A phenylalanine on a surface loop marked this site on a Streptomycetaceae protein containing a resolvase/invertase-type recombinase catalytic domain. The site also included a loop cysteine, strand residues and small hydrophobic patches on helices.

Target sequence: MNHKTSVAYGYMRVFCDVTSQQVLAMEARIHRFAQVERLQLVSIYNEFVNGDQSVFNDLVTEVKRASAEVVIVPSLRHFSRNGLLQSLMLSRLEDAAGVEVLTLKEDGADREVPQ

Starting minibinder, 73 residues: MSELQRQLYEIFKKSPKLEYLAHFVKSNNPPAGLTKAVLKGLLAHVKKLKDSGKFDAEDYKKFESIVKAALAQ

Backbone model:
Amino acid sequence: MNHKTSVAYGYMRVFCDVTSQQVLAMEARIHRFAQVERLQLVSIYNEFVNGDQSVFNDLVTEVKRASAEVVIVPSLRHFSRNGLLQSLMLSRLEDAAGVEVLTLKEDGADREVPQ
Amino acid sequence: MSELQRQLYEIFKKSPKLEYLAHFVKSNNPPAGLTKAVLKGLLAHVKKLKDSGKFDAEDYKKFESIVKAALAQ
Repeated sequence: MNHKTSVAYGYMRVFCDVTSQQVLAMEARIHRFAQVERLQLVSIYNEFVNGDQSVFNDLVTEVKRASAEVVIVPSLRHFSRNGLLQSLMLSRLEDAAGVEVLTLKEDGADREVPQ
Repeated sequence: MSELQRQLYEIFKKSPKLEYLAHFVKSNNPPAGLTKAVLKGLLAHVKKLKDSGKFDAEDYKKFESIVKAALAQ
């Protein structure tokens, strides 16, 4: 009997001007977060087109289908820089899909000290 | 790993600068794997890499052909 953990998905934006190392490090942070929180991370959805939500829409559909419990994002800015749109995307996941959205950084901590 | 995933992986693994893409296509699993939304986004992303000199033009033609065939299904 191997019932273990809540099912989780990841979501992050990937811009063409980031290095491969930066992207892999962010993915590793999501994986590490899932391990620490004892979540079964199924997949990380990557949005490659700035301003587009097509991959996010696929994520919403998948988390509903799978009855996922958690979505991990690096920060809410990965939804959008537009505050209204960010709030709407958060609501679609939390209210409509019933998942808990968890972020990798607390307000202030990562903004102050990335070395 | 699906045949689409394998084909894209073989293209991306040729360059260390593309390791994040190789990892992405290898690690994306059904049922949410390489959906049409993902493939369209990936196509646009890799085209920008090619246009900026960060992706080989011949490999881009192979990549583009594979992705467009997948999108046509």

That phenylalanine, target F48, met L21 and F24 from the binder's second helix and L42 and H45 from its third. Each mutant was made from the current lead, initially this design, and its mutations were kept only if predicted binding improved. All structures and binding changes came from a computational model's assessment of each variant, and none was measured.

## Mutant 1: F24Y

F24Y left predicted binding essentially unchanged. In helix 2, tyrosine rested against target N46 and F48 as phenylalanine had, suggesting that the shared ring did the packing. Binder K54 gained a hydrogen bond to the backbone of target C16, but the starting design remained the current lead.

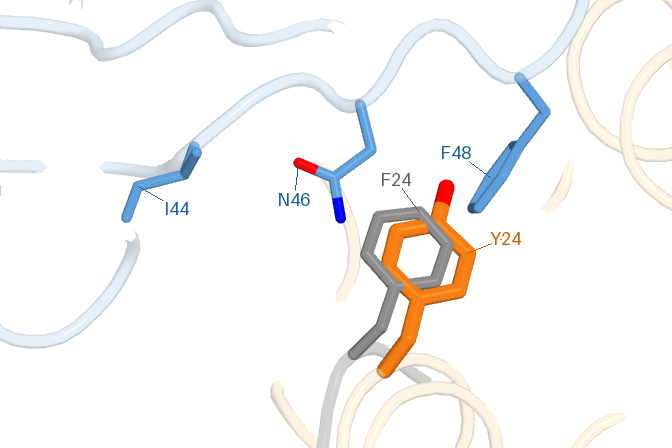
Binder mutation F24Y, with the old side chain gray, the new one orange, and target I44, N46 and F48 blue. In every panel, a dashed line is a polar contact in that particular model; the text follows the consensus of the predictions, so the two can differ.

## Mutant 2: L21Y and F24S

With L21Y and F24S, predicted affinity decreased sharply. Both original helix 2 residues had touched target F48, and the mutant could not be placed reliably. Enlarging one side chain while removing its neighbor's ring probably spoiled the fit around that phenylalanine.

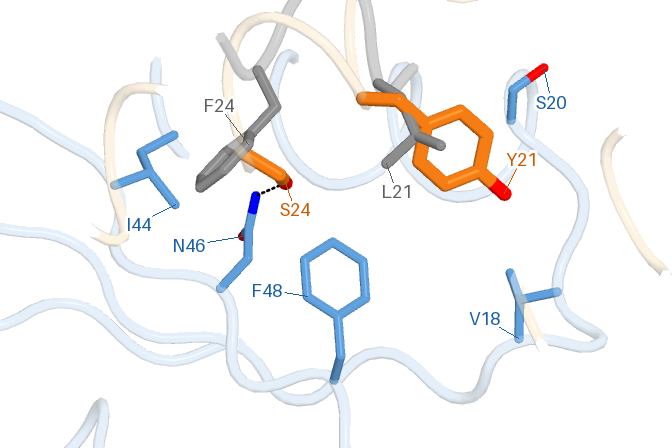
L21Y and F24S with target S20, N46 and F48.

## Mutant 3: K48W

The K48W mutant was predicted to bind much more weakly. The helix 3 lysine had lain against target C16, and no dependable binding arrangement survived its replacement. A slender, flexible chain may have fitted beside this target loop where a rigid indole could not.

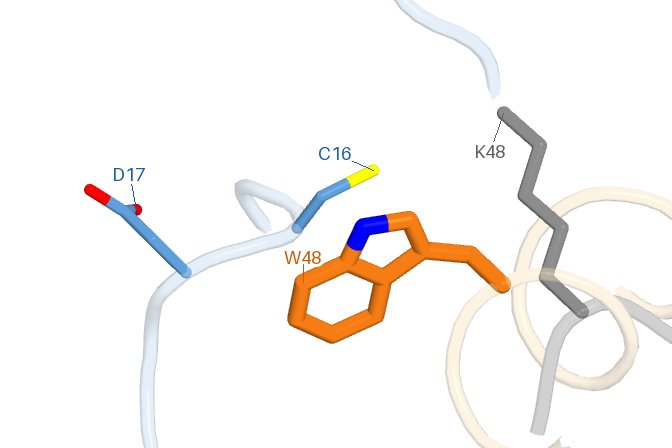
K48W beside target C16 and D17.

## Mutant 4: H45V

H45V was computed to be highly unfavorable. From helix 3, histidine had bridged target C16 and F48, whereas valine left the binder's position uncertain. The short, branched side chain presumably could not span the two target loops as the flat ring had.

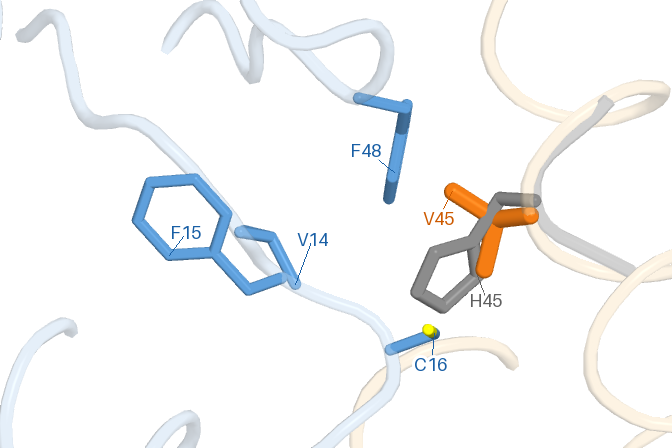
H45V, superimposed on the earlier pose, with target V14, F15, C16 and F48.

## Mutant 5: Y20R and F24M

Predicted binding was far weaker after Y20R and F24M. In helix 2, binder Y20 had covered target V14, S20, V23 and L24, with a backbone hydrogen bond to S20. No convincing complex formed. Arginine's charge likely suited this mostly nonpolar patch poorly, although the ring facing target F48 disappeared too.

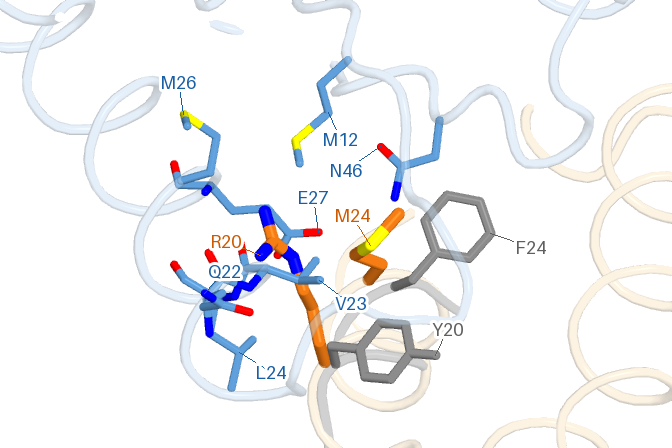
Y20R and F24M, overlaid on the earlier pose, with target V23, L24, E27 and N46.

## Mutant 6: L18Q and L21W

Together, L18Q and L21W gave much lower predicted affinity. Binder loop residue L18 had only grazed target S20, while L21 had pressed against target F48. The mutant's placement was unresolved. Crowding by tryptophan was plausible, but could not be separated from the loss of the loop leucine.

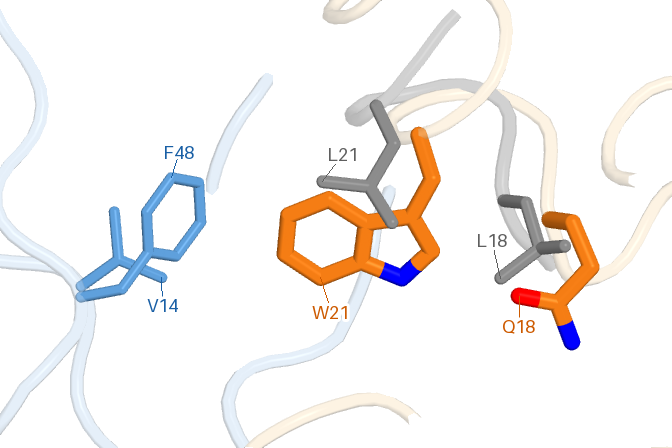
L18Q and L21W with target V14 and F48.

## Mutant 7: S15I and V38E

The pair S15I and V38E greatly weakened predicted binding. Binder S15, in a loop, had made no lasting contact, whereas V38 in helix 3 had met target V55. With no reliable complex to inspect, one possible explanation was the cost of burying a negative charge against valine.

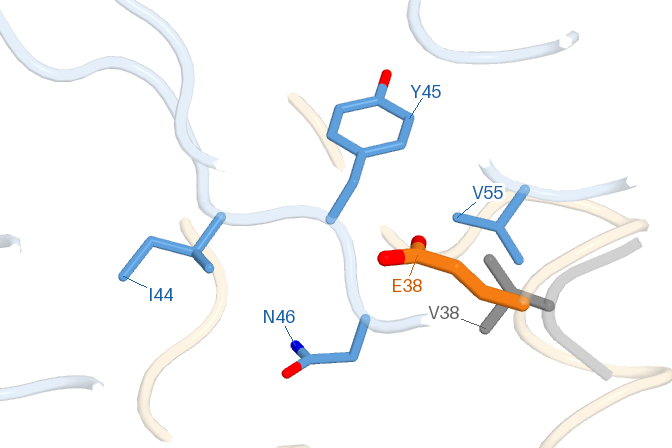
V38E with target Y45, N46 and V55.

## Mutant 8: F24L and T35H

Predicted affinity fell steeply with F24L and T35H. These removed the ring against target N46 and F48 and the loop threonine that had hydrogen-bonded to target D58. Either loss might have explained why the binder no longer had a well-defined position.

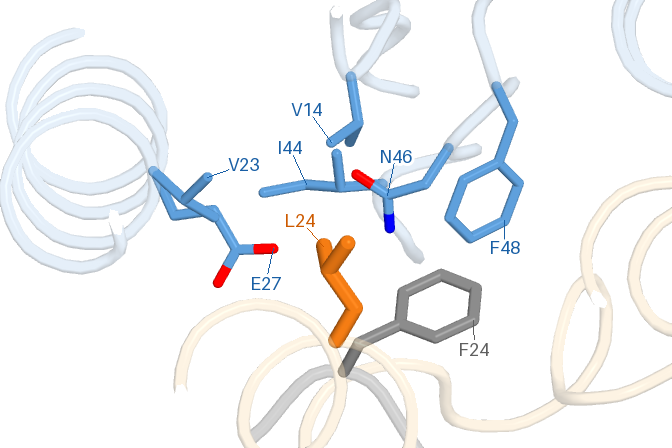
F24L with target V14, N46 and F48.

## Mutant 9: K17T and L49I

A mutant carrying K17T and L49I was predicted to bind far more weakly. Binder loop residue K17 had brushed target S20, and L49 in helix 3 had contacted target C16. The new interface was uncertain. Both replacements branch close to the backbone, which may have strained the loop or the helix.

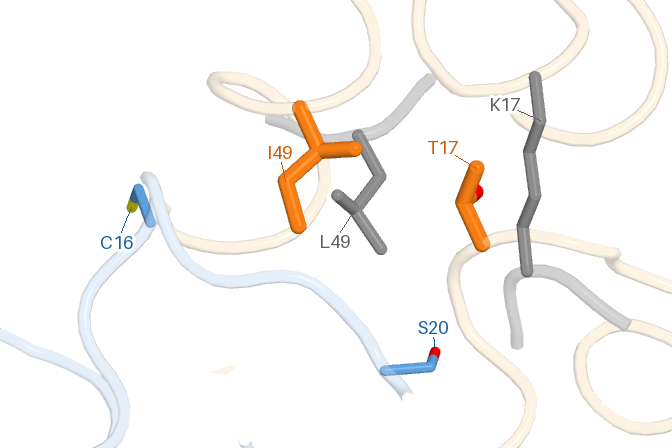
K17T and L49I with target C16 and S20.

## Mutant 10: K17G

K17G increased predicted affinity, and this mutant became the current lead. Like lysine, glycine scarcely reached target S20, so the contact changes lay elsewhere. Binder E19 exchanged packing against target L24 for a hydrogen bond to S20, while binder N29 met target S43 and hydrogen-bonded to the backbone of I44. Glycine's conformational freedom may have let the adjoining helix settle differently.

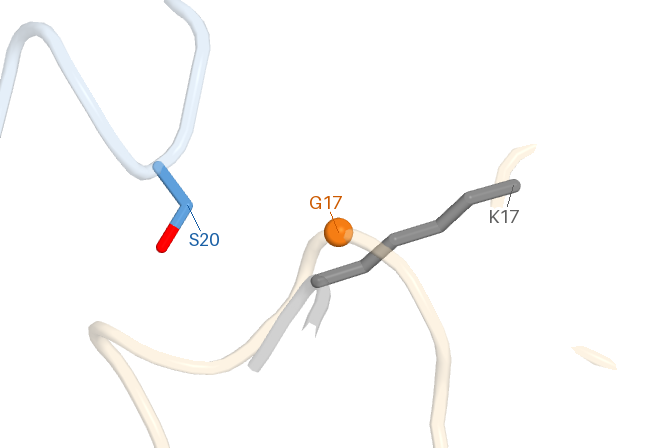
K17G beside target S20.

## Mutant 11: E19A

Predicted binding was weaker with E19A. The helix 2 glutamate had held target S20 through both backbone and side-chain hydrogen bonds, whereas alanine only skimmed target S20 and L24. A methyl group cannot accept a hydrogen bond, which probably accounted for the decline.

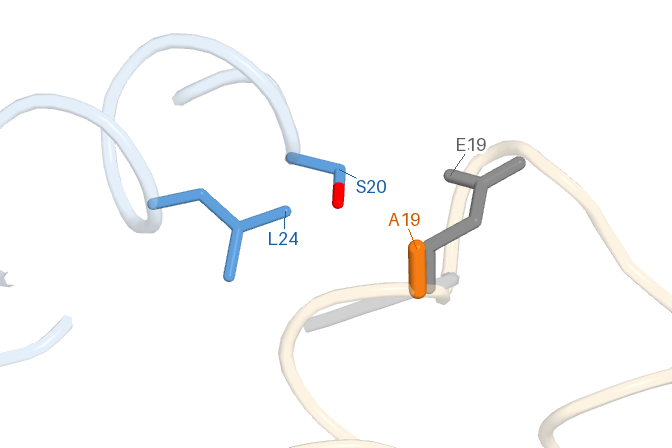
E19A with target S20 and L24.

## Mutant 12: H23K and P31L

Combining H23K with P31L was computed to be very unfavorable. In helix 2, H23 had leaned on target L24 and hydrogen-bonded to E27, while binder loop residue P31 had touched target S43 and Y45. No trustworthy arrangement emerged. Lysine might have complemented E27, but both replacements gave up compact rings that may have shaped the fit.

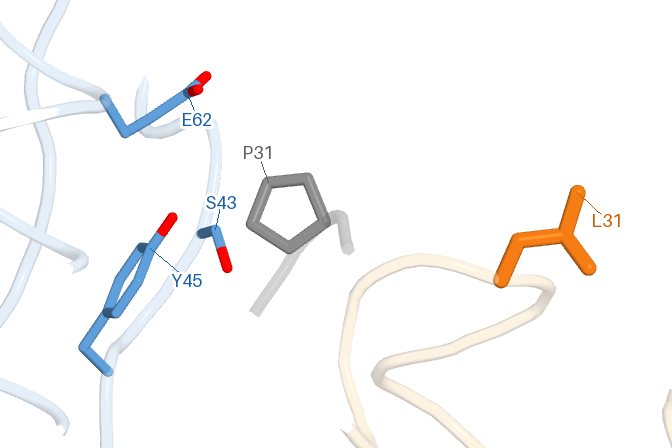
P31L, laid onto the earlier pose, with target S43, Y45 and E62.

## Mutant 13: L18A and H23R

L18A with H23R lowered predicted affinity greatly. Binder L18's slight contact with target S20 and H23's contacts with target L24 and E27 gave way to an uncertain complex. Again a long, positive side chain near E27 brought no evident benefit, although the accompanying mutation obscured the cause.

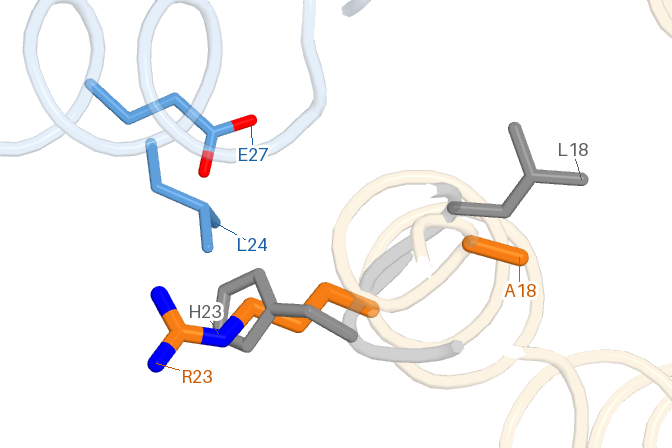
L18A and H23R with target L24 and E27.

## Mutant 14: E19N and A44L

After E19N and A44L, predicted binding was much weaker. In helix 3, leucine packed against target V49, which alanine had hardly reached. However, the shorter asparagine lost glutamate's hydrogen bonds to target S20, and binder N29 stopped packing against target S43. The added hydrophobic contact apparently failed to compensate, or itself disturbed the fit.

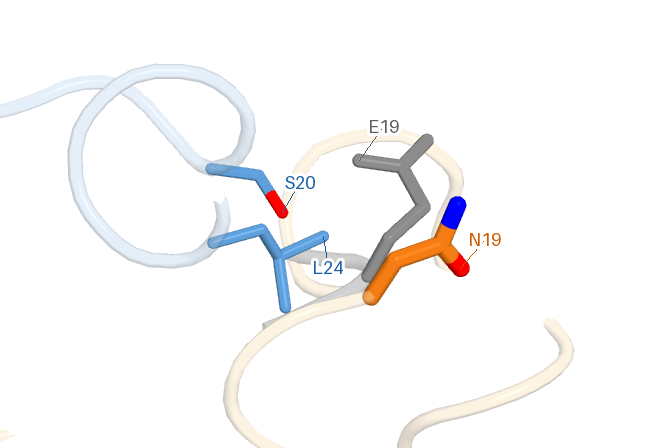
E19N with target S20 and L24.

## Mutant 15: F24Y and V38Q

With F24Y and V38Q, the binder was predicted to bind more tightly, and both joined K17G in the current lead. Tyrosine kept the contacts with target N46 and F48, while glutamine packed against target V55, which valine had by then only grazed. Binder T35 gained packing against target D58, although N29 lost its links to target S43 and I44.

The earlier neutrality of F24Y pointed toward V38Q, though that comparison involved a different lead. Glutamine may have supplied reach without the charge of the glutamate tried before.

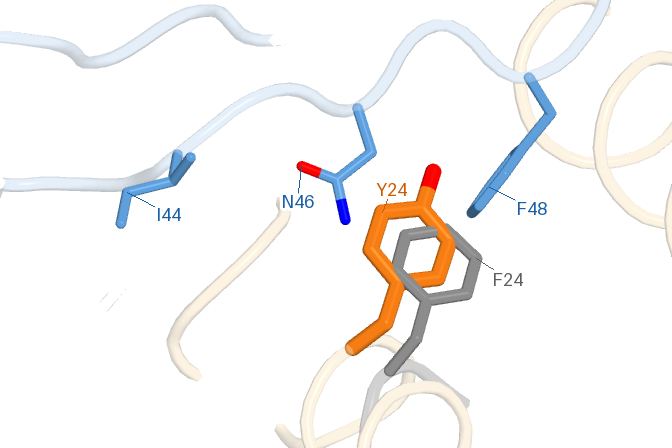
F24Y with target I44, N46 and F48.

## Mutant 16: A32K and G33R

A32K and G33R were computed to be favorable and entered the current lead. Neither original loop residue had touched the target consistently. Lysine now lay against target Y45, plausibly setting its methylene groups along the ring, and binder N28 gained a hydrogen bond to target S43. Arginine found no steady partner, but could have contributed by reshaping the loop.

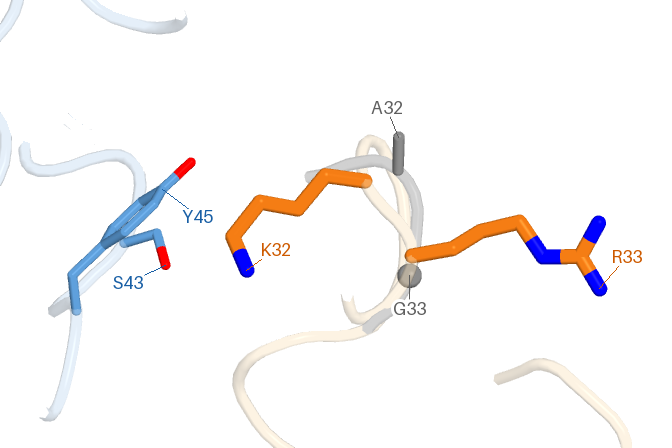
A32K and G33R with target S43 and Y45.

## Mutant 17: L18G and H45A

Predicted affinity was far lower with L18G and H45A. Binder L18 had made only glancing contact with target S20, but H45 had spanned target V14, F15, C16 and F48. As with H45V, no reliable complex remained, which implicated the missing ring without excluding an effect of glycine.

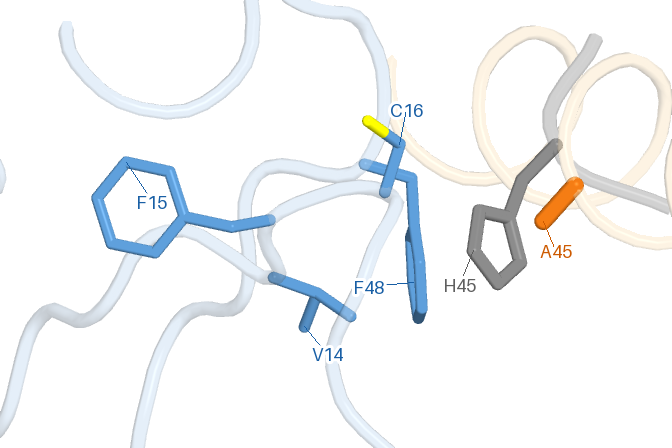
H45A with target V14, F15, C16 and F48.

## The resulting design

Mutant 16 was the best overall. It carried K17G, F24Y, A32K, G33R and V38Q, with a confidently modelled interface and much stronger predicted binding than the starting design.

Final sequence: MSELQRQLYEIFKKSPGLEYLAHYVKSNNPPKRLTKAQLKGLLAHVKKLKDSGKFDAEDYKKFESIVKAALAQ

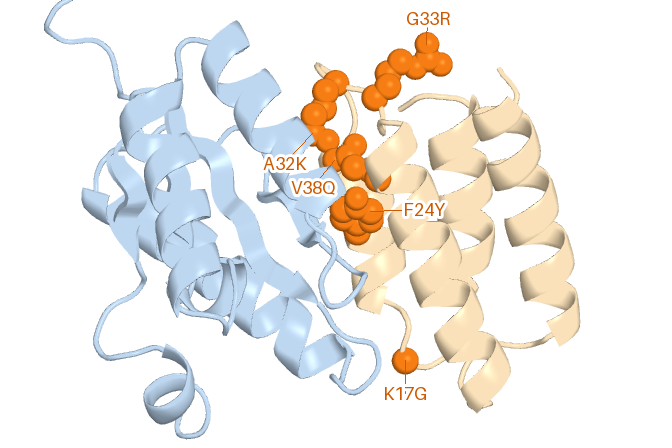
The final complex, with the target pale blue, the binder pale orange and side chains that differ from the start as orange spheres.

The predictions favored a binder that enclosed target F48 with leucines at 21 and 42, phenylalanine or tyrosine at 24, and histidine at 45. That histidine also joined binder K48 and L49 around target C16. Binder Y20 covered the nonpolar patch around target V23, and H23 rested on target L24.

Around this core, the predictions favored glycine at binder position 17 and a glutamate at 19 able to hydrogen-bond to target S20, with T35 retained against target D58. Neutral Q38 against target V55 and long-chained K32 against target Y45 each belonged to a favorable pair.

The clearest changes to avoid were replacing the ring at binder position 45 with a small side chain, placing tryptophan at 48 and shortening E19. Paired mutations also cautioned, less conclusively, against large aromatics at 21, nonaromatic residues at 24, long positive side chains at 20 or 23, and a negative charge at 38.